The target is a bacterial DsbA family protein.

Target sequence: MSLTPLVTSRDHQLGVADALVTLVEYGDYECPHCARAHPVVKEMQRRFGEHLRVVFRNFPLAQVHPFALHAAEAAECVAVHGGEDAFWRMHDALFEHQQDSPTSLADERLAAYAEAVGVDGALVVRDLANQAHLDRVREDFRGGVRSGVNGTPSFFVNGERYDGDWTDAEHFASVLGRAAKERGRSMTGMR

Starting binder sequence: QRSEIDRLRREMDRLVRAMQRILDREERRGSESREDDREFEALWKRYQRAWGEFQRRDFYEDFRR

A model of the two together, with the target as the first chain:
């Protein structure tokens, strides 16, 4: 399954646009597997540095995860009002706090996490009430379905779905490294 | 137990393909329709229920290893 749509400037990206490897994650902030994957993705960022760009797209499983949709909307709210750096800090906080309590992602907690990253929590409350970012989240979700996402987390390496065991960091790193080498050969000027 | 995980995987794959067909129709037409939205929503609800069950069973299998 190939990634559709491809990454654009409207995506949340950490790293440089011309990185040899782009890793796209479709994820759900309330999904336990996504929280377990979070440190693995951070380790890949540490290992690959400027060669890896990470992109996160929303895929909330709202029927089984009661807070997932609002968590996704809150992260988008933070991005709009605080910028991309605030988005990525909020993104980290949502996964890091996921297991703190049964209500760790309830609206008042989402507002508090936004405050911690420099965004007025009242904006989160307002935007959730008005569904200000629902269309953005829905667009990510529909893109995930189009791309063949059938669970979370789902990873795409340079546009191709990663079907390997993401809990095996060495295997994950070897796949990323191979993709970087292939991209470098294709670009000819990078080798 | 693994046969149930495999059945759920196949069901989820089938539901995703059905949803993809709806999205392909919408793209060719250039617009959404109320009927397509209803069909998509019904498939998505079934998918989410299957995913919930798959996630619970897959976690149990990992724990046993």
């Amino acid at each position: 399954m190939s990634l559709t749509p491809l990454v654009t400037s409207r995506d949340h990206q950490l790293g440089v646009a011309d990185a040899l490897v782009t890793l796209v994650e479709y994820g759900d902030y309330e999904c336990p597997h996504c929280a377990r994957a979070h440190p693995v993705v951070k380790e890949m960022q540490r290992r690959f540095g400027e060669h890896l760009r990470v992109v996160f797209r929303n895929f909330p499983l709202a029927q089984v995860h009661p807070f997932a949709l609002h968590a996704a909307e809150a992260a988008e709210c933070v991005a709009v009002h605080g910028g991309e750096d605030a988005f990525w800090r909020m993104h980290d906080a949502l996964f890091e706090h996921q297991q703190d309590s049964p209500t760790s992602l309830a609206d008042e907690r989402l507002a508090a996490y936004a405050e911690a990253v420099g965004v007025d929590g009242a904006l989160v409350v307002r935007d959730l009430a008005n569904q200000a970012h629902l269309d953005r989240v829905r667009e990510d979700f529909r893109g995930g379905v189009r791309s063949g996402v059938n669970g979370t987390p789902s990873f795409f390496v340079n546009g191709e779905r990663y079907d390997g065991d993401w809990t095996d960091a060495e295997h994950f790193a070897s796949v990323l490294g191979r993709a970087a080498k292939e991209r470098g050969r294709s670009m000819t000027g990078m080798r | 137990q693994r046969s149930e995980i495999d059945r759920l995987r196949r069901e989820m794959d089938r539901l995703v393909r059905a949803m993809q067909r709806i999205l392909d129709r919408e793209e060719r037409r250039g617009s959404e329709s109320r009927e397509d939205d209803r069909e998509f929503e019904a498939l998505w609800k079934r998918y989410q229920r299957a995913w919930g069950e798959f996630q619970r069973r897959d976690f149990y299998e990992d724990f046993r290893r």

All structures and effects described here come from computation, and none has been measured by experiment.

## Trial 1: L23->I

L23->I: predicted binding deteriorates versus the incumbent, which at this point is the starting design. L23, in the binder's first helix, lies against the target's R142, V145 and R146, and its backbone hydrogen-bonds to R146. The isoleucine variant cannot be placed reliably on the target, so there are no new contacts to compare. Isoleucine is just as hydrophobic but branches closer to the backbone, which may suit both the helix and this surface less well. L23 stays.

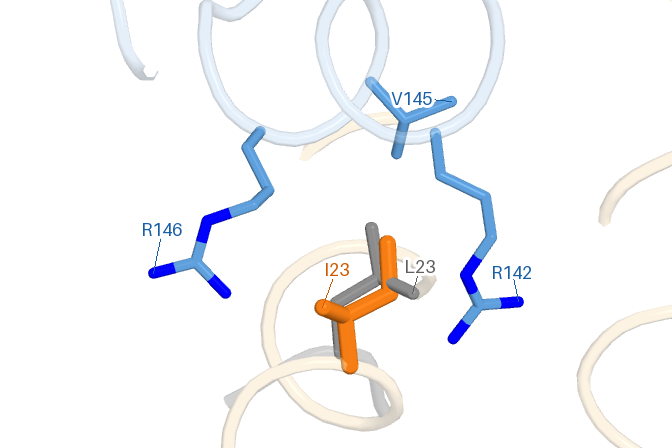
L23->I beside the target's R142, V145 and R146, with the old side chain in gray, the new one in orange and target residues in blue. These views use one predicted model apiece and draw its polar contacts as dashes; the text goes by what most predictions agree on, which may be fewer bonds.

## Trial 2: E27->D and F59->L

The variant carrying E27->D and F59->L is predicted to be a stronger binder than the incumbent. E27, in the first helix, forms a salt bridge with the target's R146, and the shorter aspartate keeps it. Binder position 59, in the second helix, makes no consistent contact with the target as either phenylalanine or leucine. The contacts therefore do not explain the gain, and neither edit can be credited alone. Both are carried forward.

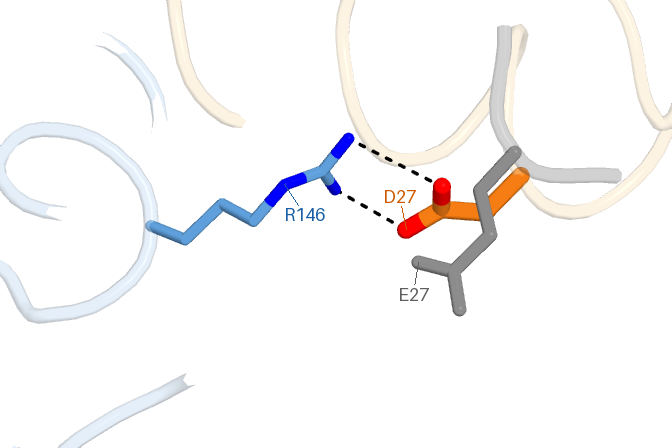
E27->D next to the target's R146.

## Trial 3: K45->L and Q48->M

With K45->L and Q48->M in place, modelled binding to the target is much weaker than for the incumbent. Both positions are in the second helix, facing a target loop. K45 rests against the target's Q63, while Q48 lies along L61 and Q63 and hydrogen-bonds to the backbone of A62 and Q63.

The variant yields no trustworthy model of the complex. Methionine cannot reproduce the hydrogen bonding of a glutamine amide, which is a plausible cause, but the loss of the lysine may also matter. Both edits are dropped.

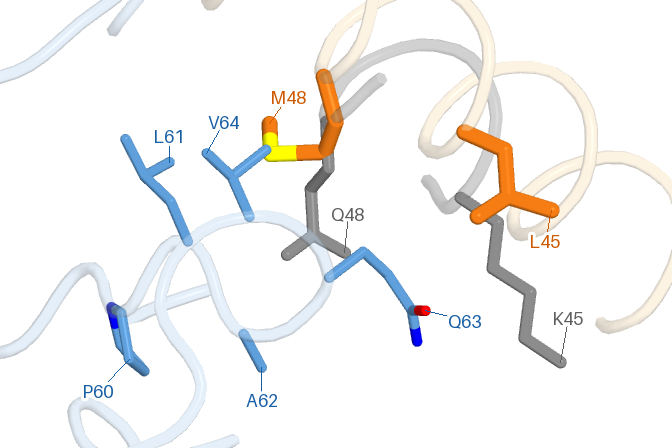
Q48->M and K45->L along the target loop from P60 to V64.

## Trial 4: W51->Y

Under W51->Y, predicted binding to the target is better. In the second helix, W51 touches the target's loop residues L61, V64, H65 and G151. The smaller tyrosine keeps only L61 and G151, but contacts appear elsewhere: the binder's Y47 settles against the target's L61, D58 hydrogen-bonds to the target's H33, and D62 forms a salt bridge with the target's R36.

A less bulky side chain may let the helix seat better along its length, so that the interface gains even as this residue touches less. The variant becomes the incumbent.

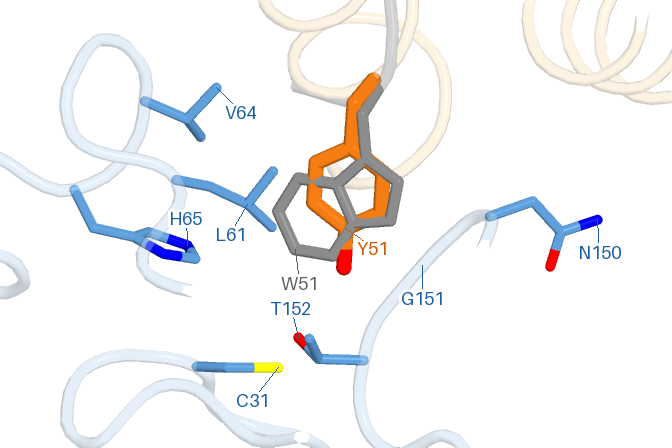
W51->Y among target residues including L61, V64, H65 and G151.

## Trial 5: E26->D and L59->I

E26->D and L59->I: computed binding falls relative to the incumbent. E26, in the first helix, forms a salt bridge with the target's R142, which aspartate does not maintain, presumably because it is too short. The binder's L59 now sits against the target's P32 and H33, whereas isoleucine reaches only P32. The salt bridge from the binder's E32 to the target's R138 also disappears.

Either edit could account for the decline, and neither is kept. The shortening that preserves a salt bridge at position 27 does not preserve one at 26.

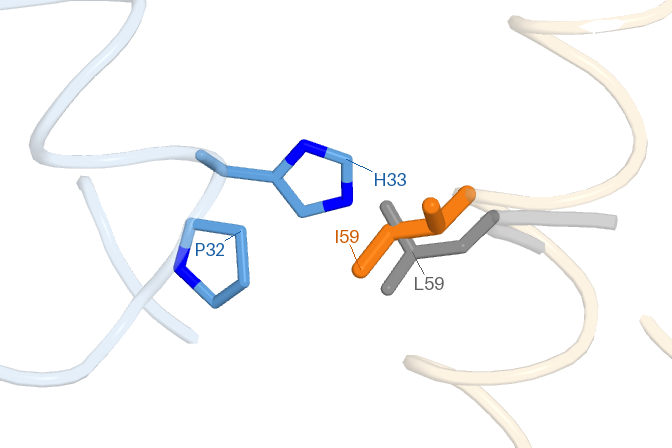
L59->I beside the target's P32 and H33.

## Trial 6: V16->T

The V16->T variant is expected to bind more weakly than the incumbent. V16, in the first helix, lies against the target's G148, and threonine does the same, so the contacts alone offer no explanation. The side chains have nearly the same shape, but threonine replaces a methyl with a hydroxyl. That group may pay a price for leaving water without finding a hydrogen-bond partner. V16 is retained.

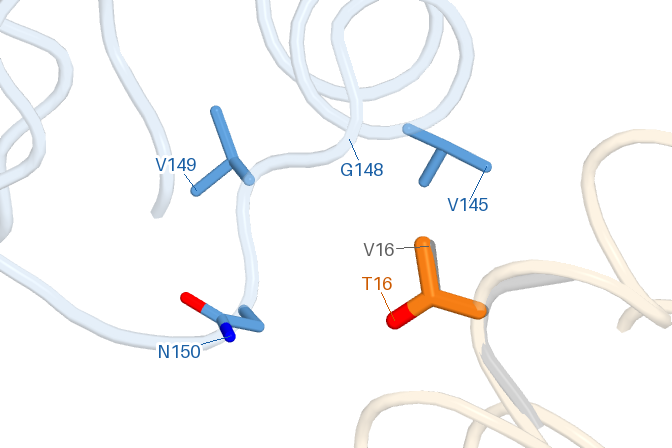
V16->T near the target's V145, G148, V149 and N150.

## Trial 7: E32->N

With E32->N in place, predicted binding is weaker than for the incumbent. E32 sits in the loop between the binder's helices and forms salt bridges with R138 and R142 on a target helix. Asparagine, shorter and neutral, only grazes R142. This arginine-rich surface appears to reward a negative charge with enough reach to meet it. The edit is dropped.

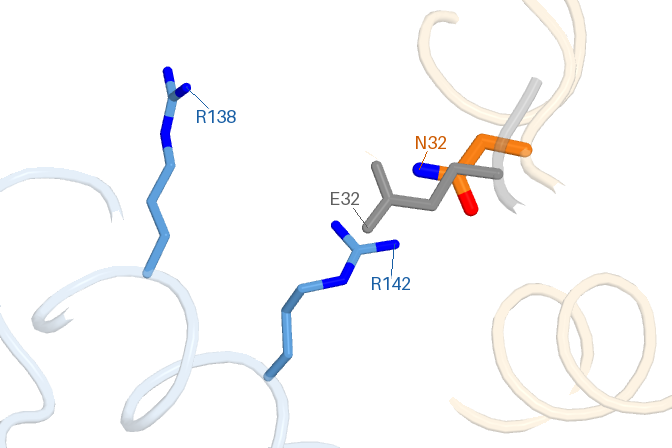
E32->N facing the target's R138 and R142.

## Trial 8: Q55->E

Under Q55->E, modelled binding is better. Q55, in the second helix, hydrogen-bonds to the target's H65. Glutamate keeps that bond and also nestles against the histidine. The edit exchanges an amide for a carboxylate of almost the same size, and a charged acceptor may hold a histidine ring more firmly. This variant is the new incumbent.

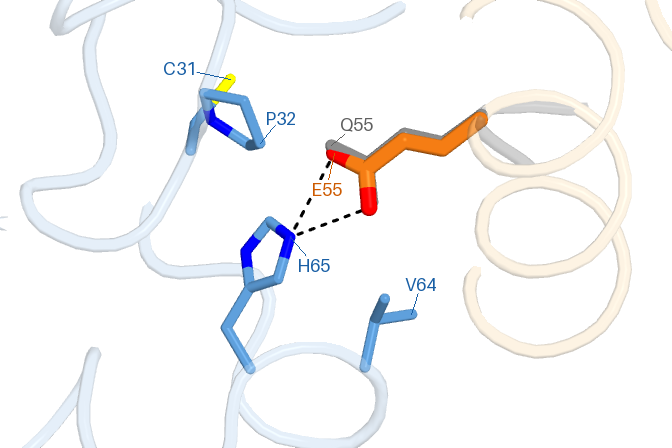
Q55->E beside the target's H65, with C31, P32 and V64 nearby.

## Trial 9: G52->V

G52->V: predicted binding deteriorates versus the incumbent. G52, in the second helix, just brushes the target's V64, and valine makes fuller contact with it. Other additions follow: the binder's D37 pairs with the target's R138, K45 touches Q63, and Y47 hydrogen-bonds to the backbone of N150.

However, the binder's Y47 leaves the target's L61, Y51 leaves G151, and E55 loses its hydrogen bond to H65. The branched side chain may wedge the helix out of position, costing more than the added contacts return. Glycine stays.

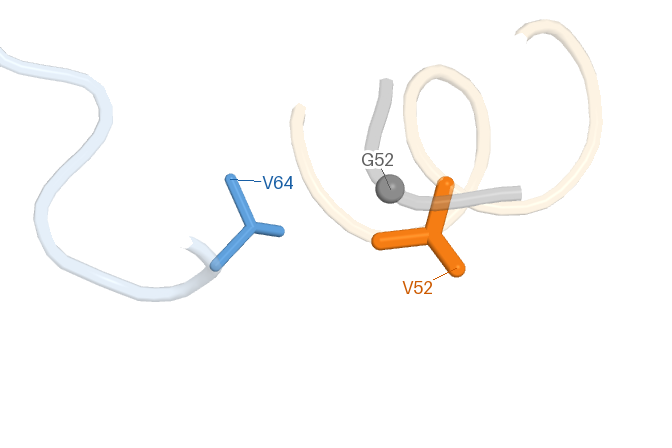
G52->V next to the target's V64.

## Trial 10: Y51->K

The Y51->K variant is predicted to be a far weaker binder than the incumbent. Lysine touches the target's L61 and G151, just as tyrosine does. Elsewhere the binder's W44 loses the target's L61, while M19, F40 and K45 gain contact with the target's V145, R142 and Q63, respectively.

These shifts do not readily explain so large a drop. A likelier reason is the cost of holding a positive charge against a largely nonpolar patch. Y51 is kept.

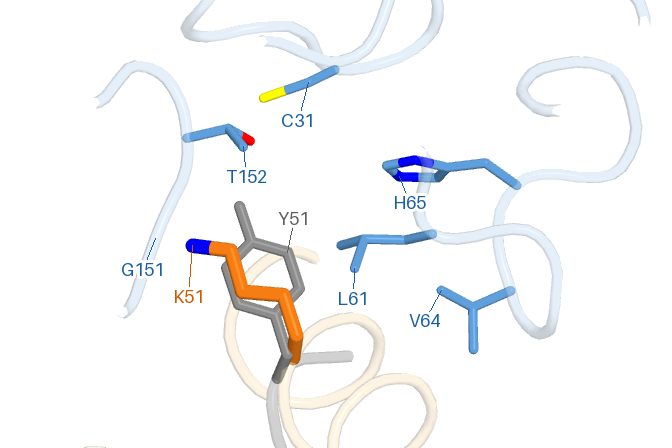
Y51->K among target residues including L61, V64, H65 and G151.

## Trial 11: Y51->M

With Y51->M in place, computed binding is about the same as for the incumbent. Methionine also meets the target's L61 and G151. The binder's M19, D37 and F40 pick up the target's V145, R138 and R142, respectively, while F40 loses F141 and both W44 and Y47 lose L61.

Position 51 thus seems not to require an aromatic ring. Since W44 loses L61 with methionine as well as with lysine, charge remains the more plausible explanation for the lysine result. The incumbent keeps Y51.

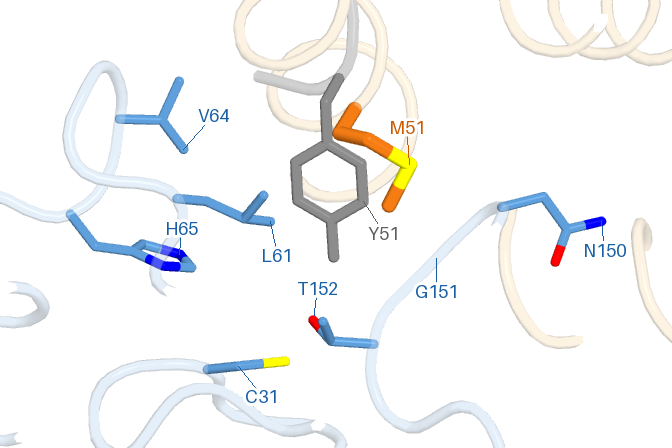
Y51->M in the site around the target's L61, H65, N150 and G151.

## Trial 12: G52->A and D62->I

Under G52->A and D62->I, predicted binding is essentially unaffected. Alanine turns glycine's glancing contact with the target's V64 into a closer one. Farther along the second helix, isoleucine gives up the salt bridge between D62 and the target's R36 and leans on the target's H33 instead. Both edits may be neutral, or a gain from one may offset a loss from the other. Neither is carried forward.

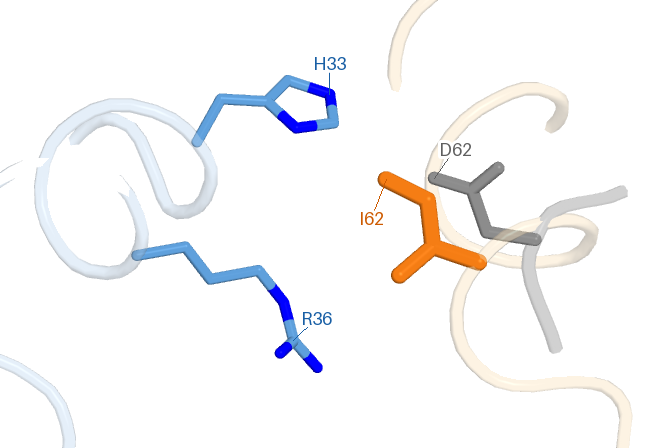
D62->I near the target's H33 and R36.

## Trial 13: Q48->R and Y51->M

Q48->R and Y51->M: modelled binding deteriorates sharply versus the incumbent. In the incumbent, Q48 hydrogen-bonds to the target backbone at A62 and Q63, and both Q48 and Y51 touch the target's L61. The variant has no dependable placement on the target.

Because Y51->M alone makes little difference, suspicion falls on Q48->R, although the edits could interact. Arginine can donate hydrogen bonds, but it is longer and charged, and probably cannot fit the loop as glutamine does. Both edits are dropped.

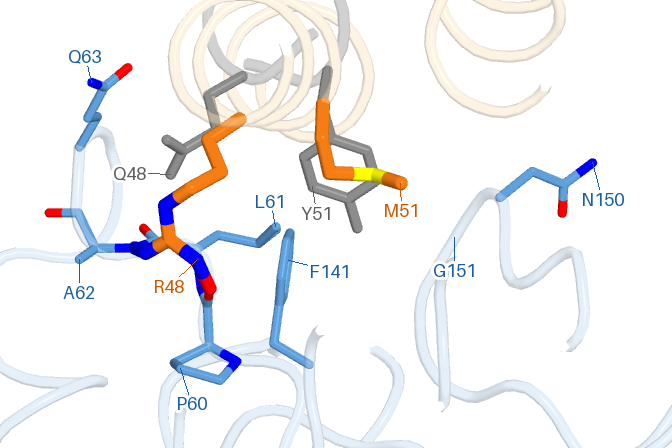
Q48->R and Y51->M near the target's P60 to Q63, F141, N150 and G151.

## Trial 14: V16->Q and E32->L

The variant with V16->Q and E32->L is predicted to bind more weakly than the incumbent. Like valine, glutamine at 16 touches the target's G148 and N150, and it adds a hydrogen bond to the backbone of V145. The binder's Q20 loses its own bond to that backbone and its contact with V145, shifting onto R146, so the glutamines may be competing. The binder's Y47 gains contact with N150.

Leucine at 32 forfeits the salt bridge to the target's R142 and scarcely reaches that residue. This echoes E32->N, though the effects of the paired edits cannot be separated. Neither is kept.

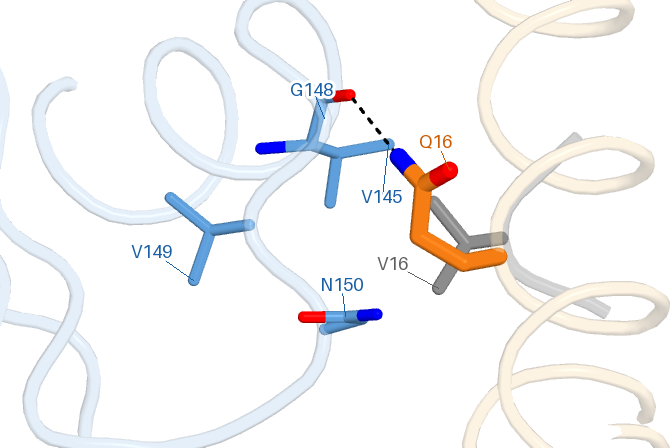
V16->Q beside the target's V145, G148, V149 and N150.

## Trial 15: D6->R and D36->T

With D6->R and D36->T in place, predicted binding is stronger than for the incumbent. Position 6 is in the first helix and 36 in the second, and neither makes lasting contact with the target before or after the change.

Elsewhere, the binder's M19 meets the target's V145, E32 lies closer against R142, and D37 forms a salt bridge with R138. Contacts are lost from the binder's V16, F40 and W44 to the target's G148, F141 and L61, respectively. Any benefit is presumably indirect, perhaps through the binder's overall charge or helix stability, and cannot be assigned to either edit. Both are carried forward.

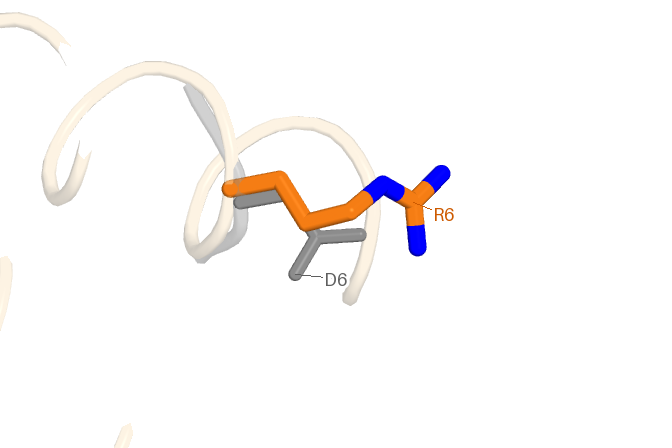
D6->R, with no target residue close enough to be drawn.

## The resulting design

The best design overall carries D6->R, E27->D, D36->T, W51->Y, Q55->E and F59->L. It is predicted to bind far better than the starting design, and its interface is modelled with confidence.

Final binder sequence: QRSEIRRLRREMDRLVRAMQRILDREDRRGSESRETDREFEALWKRYQRAYGEFERRDLYEDFRR

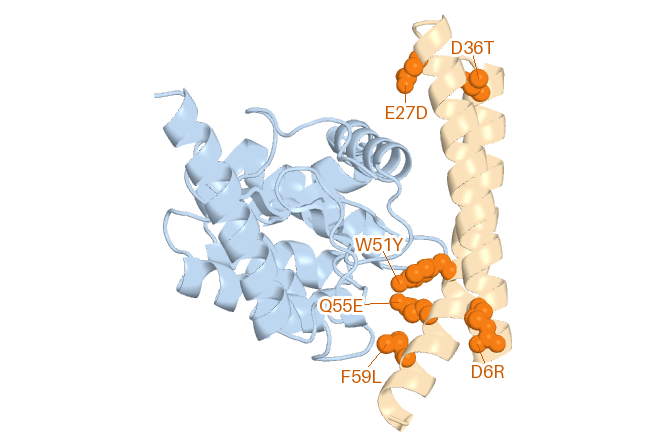
The whole final complex, with the target in pale blue, the binder in pale orange and the side chains that differ from the start as orange spheres.

## What this target wants

The predictions favor acidic side chains facing the target's R138, R142 and R146. The binder supplies these with E26, D27, E32 and D37. Either acid makes the salt bridge at 27, but 26 seems to need glutamate's reach, and both variants that remove the charge at 32 fare worse. Nonpolar binder residues cover the neighboring surface: M19, L23 and F40 meet the target's V145, and W44 meets its F59 and F141. Leucine is preferred to isoleucine at 23, and valine to threonine at 16.

Along the target's loops, the models favor polar groups that meet the backbone. The binder's Q20 bonds to V145 and R146 at the end of the target helix, Q48 to A62 and Q63, and Y47 to G151, while D13 and Y47 also bond to N150. Q48 looks especially worth keeping, since both variants that replace it do far worse, though each carries a second edit.

Binder position 51 is best served by an uncharged side chain smaller than tryptophan, such as tyrosine or methionine, and 55 by glutamate facing the target's H65. Beyond these, the binder's D58, L59 and D62 extend the interface to the target's P32, H33 and R36. The predictions argue against lysine at 51, valine at 52, and added contacts that displace the interactions around them.